Nanobody replacements against a Chryseobacterium phosphopantetheinyl transferase

The target is a 4'-phosphopantetheinyl transferase superfamily protein from Chryseobacterium.

Target sequence: MMLFDILKKKYRLHMTDNDIRFTKNKKPFFEDAPINFNISHAHHISICGVTEDGEIGIDIEKIQPVKIEDLGFCLTPNEKKKINESMNKDQLIIDIWTRKESLIKLIGKGLTIPLSEIETQSAEDNDTLLYNGQNFNIKKIYIADDYCCYVCSELPIKDISINEFKN

Starting nanobody, numbered sequentially along the chain: QVQLVESGGGLVQAGGSLRLSCAASGSTIRDDLIGWYRQAPGKQRDFLAVILNDDNPQYADSVKGRFTISRDNAKNTAYLQMNSLKVEDTAVYYCAALESGRLRFDYWGQGTQVTVSS

This is the structural model for those sequences.
């Protein structure tokens, strides 16, 4: 597994699945490692975000048709407006969703956050999300065509390295 | 995998009340978002209410003040209390469950008919 290989090679730590702990909302973590991580899966792609600084949330989604009428309760008024104006509504909906999920996974409290209270379409800054009067840092990551991926942190996101591992 | 079964539908006169139940099996719905929807013949499916796992309900404007969504995690069941029913509330009512990280409701019940007569 990529995460254990990083721990072994970079930090000289020999950890296994037995060292993984979980919060009450089922977010995995290591209690005794110098890193924080978060995992996401979409279709045939699994991704693991790893950082030495603060908590991290990551989400990946496949771009595909979405039934907007079932999900309207998740959207801010500004997001609804932007979707109505878009020439590619499915892609925008999935982009908005992926941003929100990265924040939810950062916070680690599951669906206790009303999704319509997370603003993703602020006028001039696509590198932040607004929730409860606080800005959270996000960054879009290219993983593959027809996929959307975001990482979220309370800290500035500076250098991103992408490592691909094949089975 | 969650299976959902609605019950409690039937015939009721305008102004009356009904309580719908959504019994889940296969796994707990404690961590899921639970929604209620309805569909009248020839119309699109309408959102009615949704409840988050921290008991923070949201409602469509058309049913605010008349409908109340709730759940009982010990019984693995969600409820929709419907008061002050109107003829226009006649529809098939569906419950649905959405797991965290999903873009759509993955689990839908078969529906229960509610008919409101004048």
């Amino acid at each position: 597994m990529m995460l254990f290989d990083i721990l072994k090679k970079k930090y000289r730590l020999h950890m296994t699945d037995n060292d993984i702990r979980f919060t009450k909302n089922k977010k995995p973590f290591f209690e005794d490692a110098p890193i924080n991580f978060n995992i996401s899966h979409a279709h045939h792609i699994s991704i693991c975000g790893v950082t030495e600084d603060g908590e991290i949330g990551i989400d990946i989604e496949k771009i595909q048709p979405v039934k907007i009428e079932d999900l309207g309760f998740c959207l801010t008024p500004n997001e609804k407006k932007k979707i109505n104006e878009s020439m590619n509504k499915d892609q925008l909906i999935i982009d908005i969703w992926t941003r929100k999920e990265s924040l939810i996974k950062l916070i680690g409290k599951g669906l206790t956050i009303p999704l319509s209270e997370i603003e993703t379409q602020s006028a001039e800054d696509n590198d932040t999300l607004l929730y409860n009067g606080q800005n959270f840092n996000i960054k879009k990551i290219y993983i593959a065509d027809d996929y959307c991926c975001y990482v979220c942190s309370e800290l500035p996101i500076k250098d991103i390295s992408i490592n691909e591992f094949k089975n | 995998q969650v299976q959902l079964v609605e019950s409690g539908g039937g015939l009721v006169q305008a102004g009356g009340s009904l309580r719908l139940s959504c019994a889940a099996s296969g796994s707990t719905i404690r961590d899921d978002l639970i929604g209620w929807y309805r569909q009248a013949p020839g119309k699109q499916r309408d959102f009615l209410a949704v409840i988050l796992n921290d008991d923070n309900p949201q409602y469509a404007d058309s049913v605010k003040g008349r409908f109340t969504i709730s759940r009982d995690n010990a019984k693995n069941t969600a409820y929709l209390q419907m008061n002050s029913l109107k003829v226009e509330d006649t529809a098939v009512y569906y419950c649905a469950a959405l797991e965290s990280g999903r873009l759509r409701f993955d689990y839908w019940g078969q529906g229960t008919q509610v008919t409101v007569s004048s």

All structures here are computed, and every binding outcome is a prediction from a modelled interface, not a measurement.

Q: Trial 1 changes the binder's Arg102 to Ser and Arg104 to Asn in CDR3. The arginines only graze the target's Trp97 and Gln64, respectively. What happens to binding?

A: The pair is predicted to strengthen binding, and this design becomes the current lead. The pose shifts, and Asn104 hydrogen-bonds to the backbone of the target's Pro65 and Lys67, while Ser102 remains marginal. A short amide probably suits this loop better than a long cation, though neither replacement is tested alone.

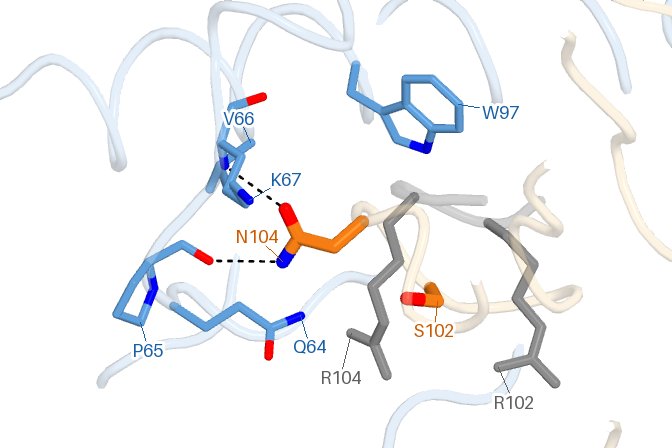
Arg104 to Asn and Arg102 to Ser, with old side chains gray, new ones orange, and the target's Gln64 through Lys67 and Trp97 blue. Throughout, dashed lines are the polar contacts of just the one model drawn; the text counts only contacts that most of the models share.

Q: The binder's Asn56, in CDR2, touches the target's Thr112 and hydrogen-bonds to its backbone; Phe105, in CDR3, rests on the target's Leu71 and Phe73. What follows from Asn56 to Phe with Phe105 to Ile?

A: Together they are predicted to weaken binding. Phe56 touches Thr112 without the hydrogen bond, and Ile105 trades its hydrophobic partners for the target's Asp70. The binder's Asn104 also loses its bond to the target's Lys67. Poorer nonpolar packing may contribute, but the blame cannot be divided.

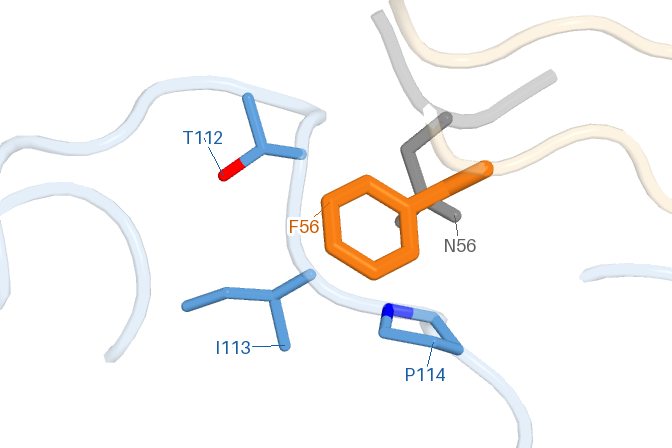
Asn56 to Phe beside the target's Thr112, Ile113 and Pro114.

Q: How does Asn56 to Gly fare alone, removing the binder side chain that bonds to the target's Thr112?

A: It is predicted to be harmless, with no gain, so the current lead stays. Gly56 hardly reaches the target, while the binder's Gln58 gains a hydrogen bond to the backbone of the target's Leu111. The Asn56 bond appears dispensable.

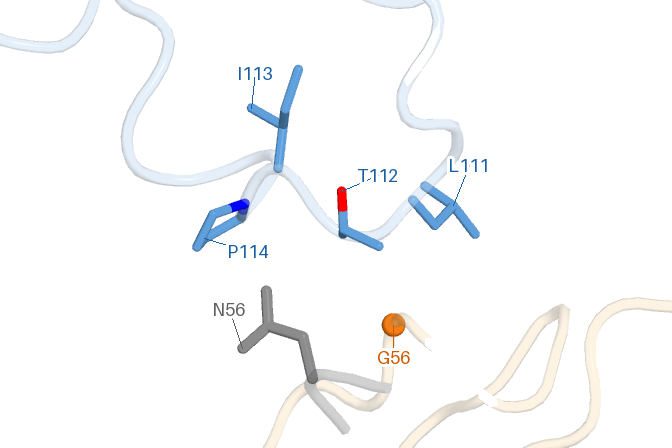
Asn56 to Gly near the target's Leu111 through Pro114.

Q: In CDR2, the binder's Leu52 lies against the target's Leu111, and Asp54 has no consistent partner. What do Leu52 to Tyr and Asp54 to Glu do?

A: They are predicted to improve binding, and both enter the current lead. Tyr52 spreads along the target's Leu111 through Leu115 and hydrogen-bonds to the Leu115 backbone. Glu54 reaches the target's Thr112 and forms a salt bridge with Lys24. The binder's Asn53 also gains a backbone-to-backbone bond with Leu111. A broad ring plausibly covers this largely nonpolar stretch better, and the longer acid may help too.

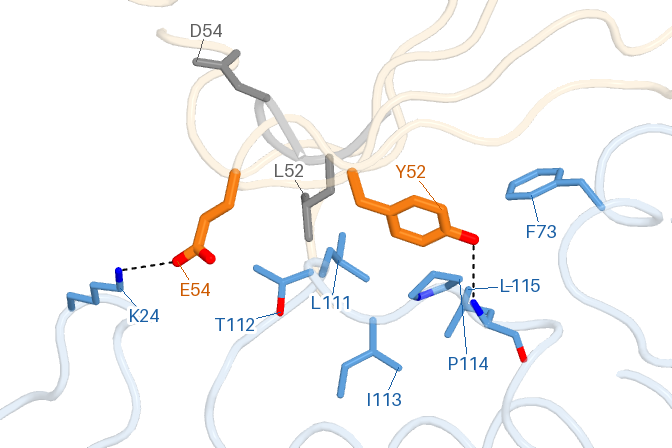
Leu52 to Tyr and Asp54 to Glu with the target's Lys24, Phe73 and Leu111 through Leu115, the old binder overlaid on the new pose.

Q: The next trial makes Glu54 to Ile and, in CDR3, Leu103 to Lys. The binder's Glu54 meets the target's Lys24 and Thr112, and Leu103 sits against the target's Ile94 and Trp97. How does binding respond?

A: This combination is predicted to be harmful. Ile54 keeps Thr112 but cannot pair with Lys24. Lys103 retains the old contacts and adds a salt bridge to the target's Glu61. That gain may not repay the lost bridge or the cost of placing a charge beside hydrophobic residues.

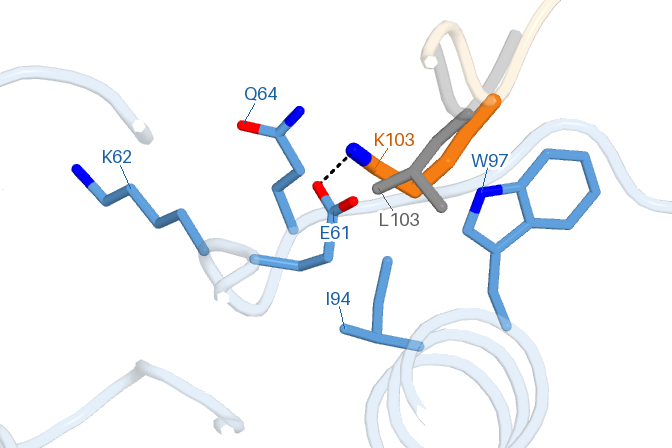
Leu103 to Lys among the target's Glu61, Ile94 and Trp97.

Q: The binder's Asp31, in CDR1, brushes the target's Lys26, while Tyr52 covers the target's Leu111 through Leu115. What comes of Asp31 to Tyr with Tyr52 to Asn?

A: The trial is predicted to impair binding. Tyr31 finds no stable partner. Asn52 touches and hydrogen-bonds to Leu111 but leaves the rest of the stretch, and the binder's Asn53 loses its hold on Leu111. Reduced coverage is the likely cause, although it is not isolated.

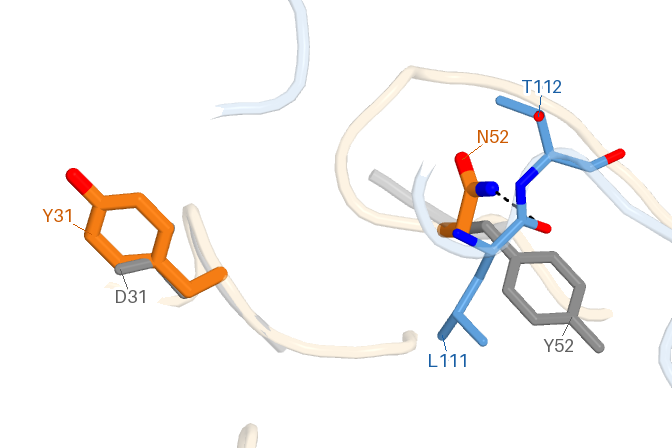
Tyr52 to Asn and Asp31 to Tyr with the target's Leu111 and Thr112, the old binder overlaid on the new pose.

Q: What about Tyr52 to Trp, at the same binder position over the target's Leu111 through Leu115, together with Glu99 to Pro, at a CDR3 position lacking lasting contacts?

A: The pair is predicted to leave binding about the same, and neither is kept. Trp52 contacts the target's Phe73, Leu111 and Leu115, while Pro99 stays unengaged. The hydrogen bonds from binder positions 52 and 53 disappear, suggesting that a large aromatic surface can make up for them.

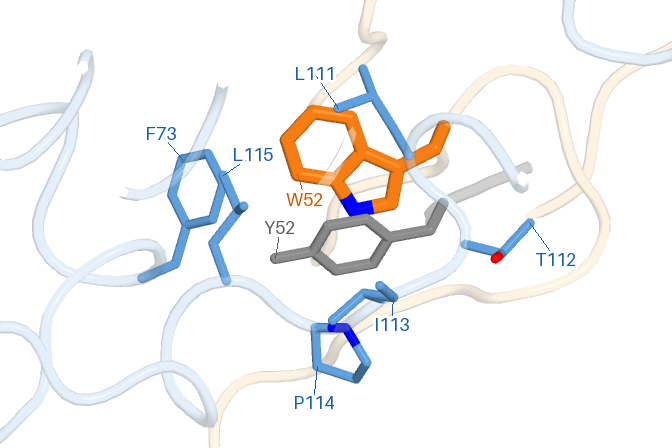
Tyr52 to Trp with the target's Phe73 and Leu111 through Leu115.

Q: The binder's Asn53 touches the target's Leu111 and Thr112 and bonds backbone-to-backbone with Leu111. What is the effect of Asn53 to Arg?

A: On its own it is predicted to weaken binding. Arg53 forms a salt bridge with the target's Glu101, and the pose shifts. The binder's Tyr52 leaves Leu111 and Thr112 for the target's Glu101 and Ile104, and framework Tyr37 loses its packing against the target's Asp70. The new charge pair seems to draw the binder out of a better fit.

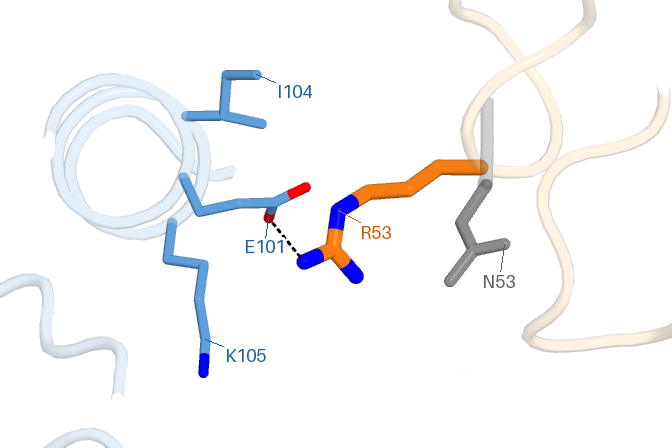
Asn53 to Arg near the target's Glu101, Ile104 and Lys105, the old binder overlaid on the new pose.

Q: The binder's Phe105 leans on the target's Leu71 and Phe73. How does Phe105 to Leu compare with the current lead?

A: It is predicted to be harmless but no better, and is set aside. Leu105 keeps Leu71 and exchanges Phe73 for the target's Asp70. The ring thus seems optional, and losing Phe73 here is unlikely to explain trial 2 by itself.

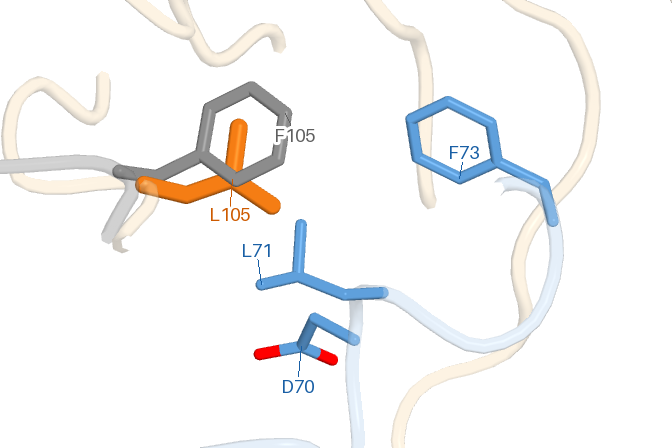
Phe105 to Leu beside the target's Asp70, Leu71 and Phe73.

Q: What does Asp31 to Asn do, removing a binder charge that only just reaches the target's Lys26?

A: Binding is predicted to stay much the same, so Asp31 remains. Asn31 merely skims the target's Leu111. This position probably contributes little in the present pose.

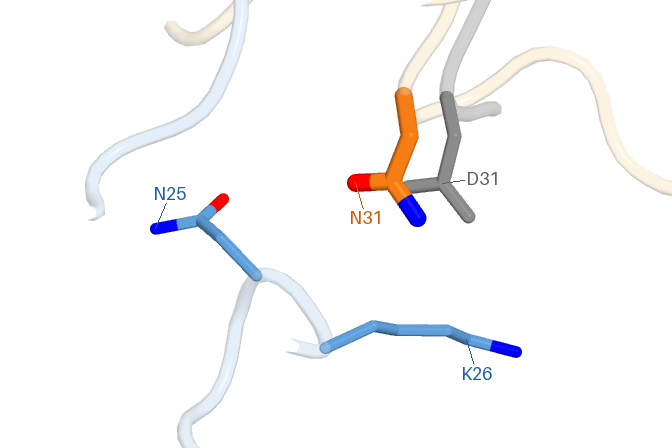
Asp31 to Asn near the target's Asn25 and Lys26.

Q: The binder's Leu103 nestles against the target's Ile94 and Trp97. What results from Leu103 to Pro?

A: This single replacement is predicted to be helpful and joins the current lead. Pro103 keeps both partners, while the binder's Asn104 regains a hydrogen bond to the target's Pro65 backbone and touches Val66. Proline may stiffen CDR3 in a shape that presents its neighbor well.

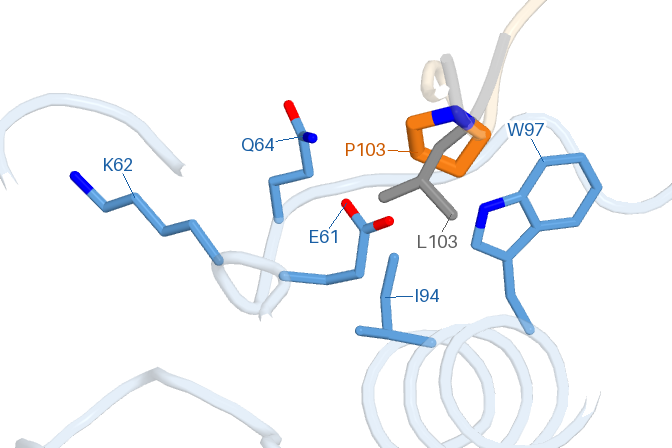
Leu103 to Pro among the target's Gln64, Ile94 and Trp97.

Q: The binder's Asn53 holds the target's Leu111 and Thr112, and Leu98, in CDR3, touches the target's Trp97. Where do Asn53 to Asp and Leu98 to Lys take the design?

A: They are predicted to impair binding. Asp53 keeps only faint contact, and the binder's Tyr52, Glu54 and Asn56 lose interactions with Thr112. Lys98 lies against the target's Leu71 and Trp97. Both replacements put charge beside nonpolar surface, so either could be responsible.

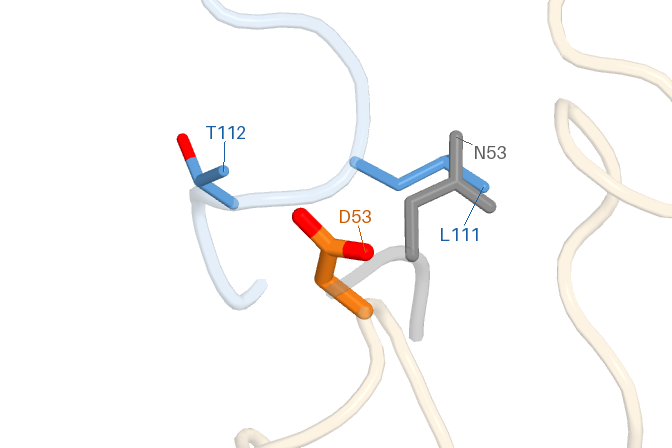
Asn53 to Asp beside the target's Leu111 and Thr112.

Q: Consider Tyr52 to Asn with Gly101 to Thr. The binder's Tyr52 runs along the target's Leu111 through Leu115, and its CDR3 Gly101 grazes the target's Glu61, Trp97 and Glu101. What is the result?

A: The pair is predicted to be harmful. Asn52 offers only a hydrogen bond to the target's Thr112 backbone, and the binder's Asn53 loses its contacts. Thr101 is as marginal as the glycine. The echo of trial 6 points toward the missing ring.

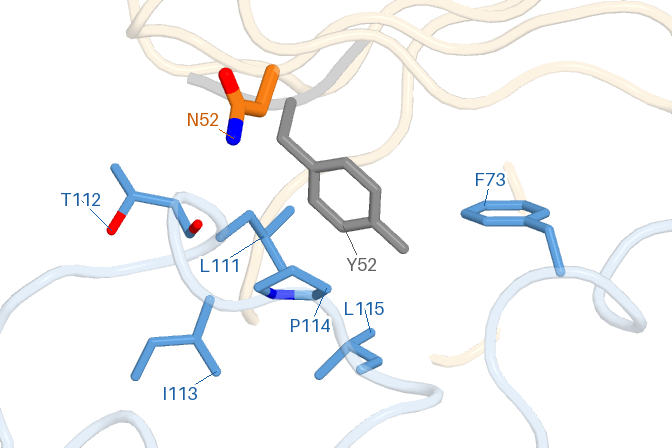
Tyr52 to Asn with the target's Phe73 and Leu111 through Leu115.

Q: The binder's Asn53 adjoins the target's Leu111 and Thr112, while Asn56 bonds to the Thr112 backbone and touches Pro114. How do Asn53 to Leu and Asn56 to Val perform?

A: These replacements are predicted to strengthen binding, and the current lead takes both. Leu53 still lies against Leu111 and preserves the backbone-to-backbone bond, which needs no polar side chain. Val56 keeps Pro114 but gives up the hydrogen bond. Neither adds a partner, so any benefit probably comes from matching nonpolar surfaces, and their shares are unknown.

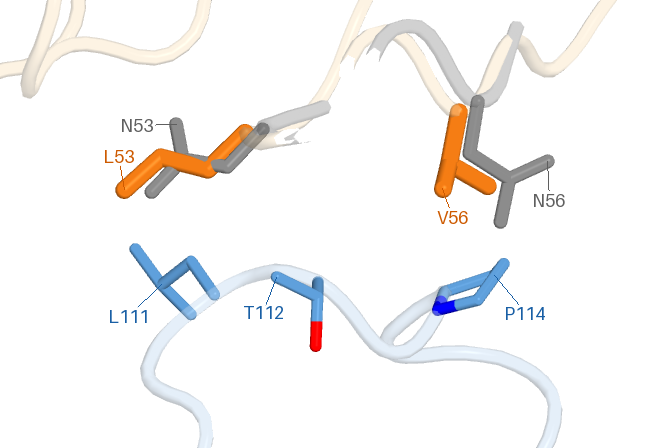
Asn53 to Leu and Asn56 to Val against the target's Leu111, Thr112 and Pro114.

Q: The binder's Tyr52 contacts the target's Leu111, Ile113, Pro114 and Leu115; Asn104 touches the target's Val66 and bonds to the Pro65 and Lys67 backbone. What happens with Tyr52 to Ile and Asn104 to Leu?

A: This is predicted to weaken binding greatly. Ile52 reaches only the target's Leu111 and Thr112, and the binder's Val56 and Gln58 lose packing. Leu104 touches the target's Gln64 and Val66, but its side chain cannot hydrogen-bond. Disturbing both loops at once may explain the size of the drop.

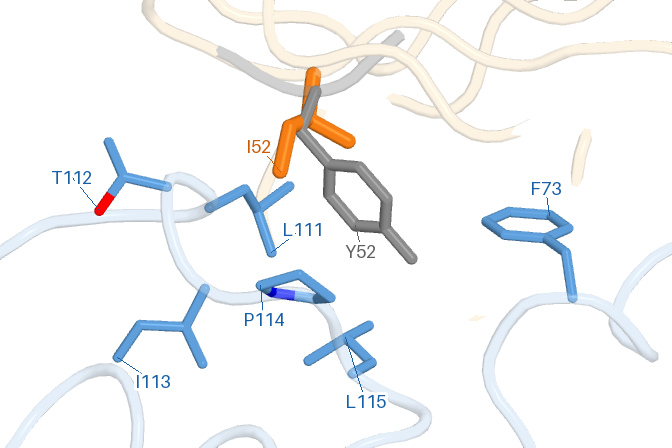
Tyr52 to Ile with the target's Phe73 and Leu111 through Leu115.

The best design overall comes from trial 14 and carries Tyr52, Leu53, Glu54, Val56, Ser102, Pro103 and Asn104. Its modelled interface is confident, and it is predicted to bind far better than the start.

Final sequence: QVQLVESGGGLVQAGGSLRLSCAASGSTIRDDLIGWYRQAPGKQRDFLAVIYLEDVPQYADSVKGRFTISRDNAKNTAYLQMNSLKVEDTAVYYCAALESGSPNFDYWGQGTQVTVSS

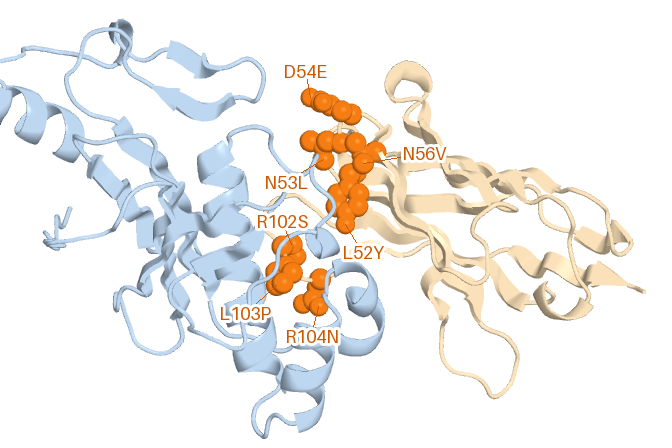
The final complex, with the target pale blue, the binder pale orange and the changed side chains as orange spheres.

The predictions favor a binder that covers the target's Leu111 through Leu115 with a large aromatic at position 52, flanked by nonpolar residues at 53 and 56. Glu54 suits the polar edge, finally hydrogen-bonding to the target's Asn25. In CDR3, they favor Leu98 and Pro103 against the target's Trp97, a small amide at 104 for the Pro65 and Lys67 backbone, and Phe or Leu at 105 against Leu71. The binder's unchanged Leu33, Phe47, Val50 and Gln58 surround the target's Phe73, while framework Tyr37, Arg45 and Trp108 engage Asp70.

They disfavor Arg at binder position 53 and, on evidence from paired replacements, smaller side chains at 52, Leu at 104, and charges at 53, 98 or 103. A new salt bridge seems a poor trade when it disturbs the nonpolar fit.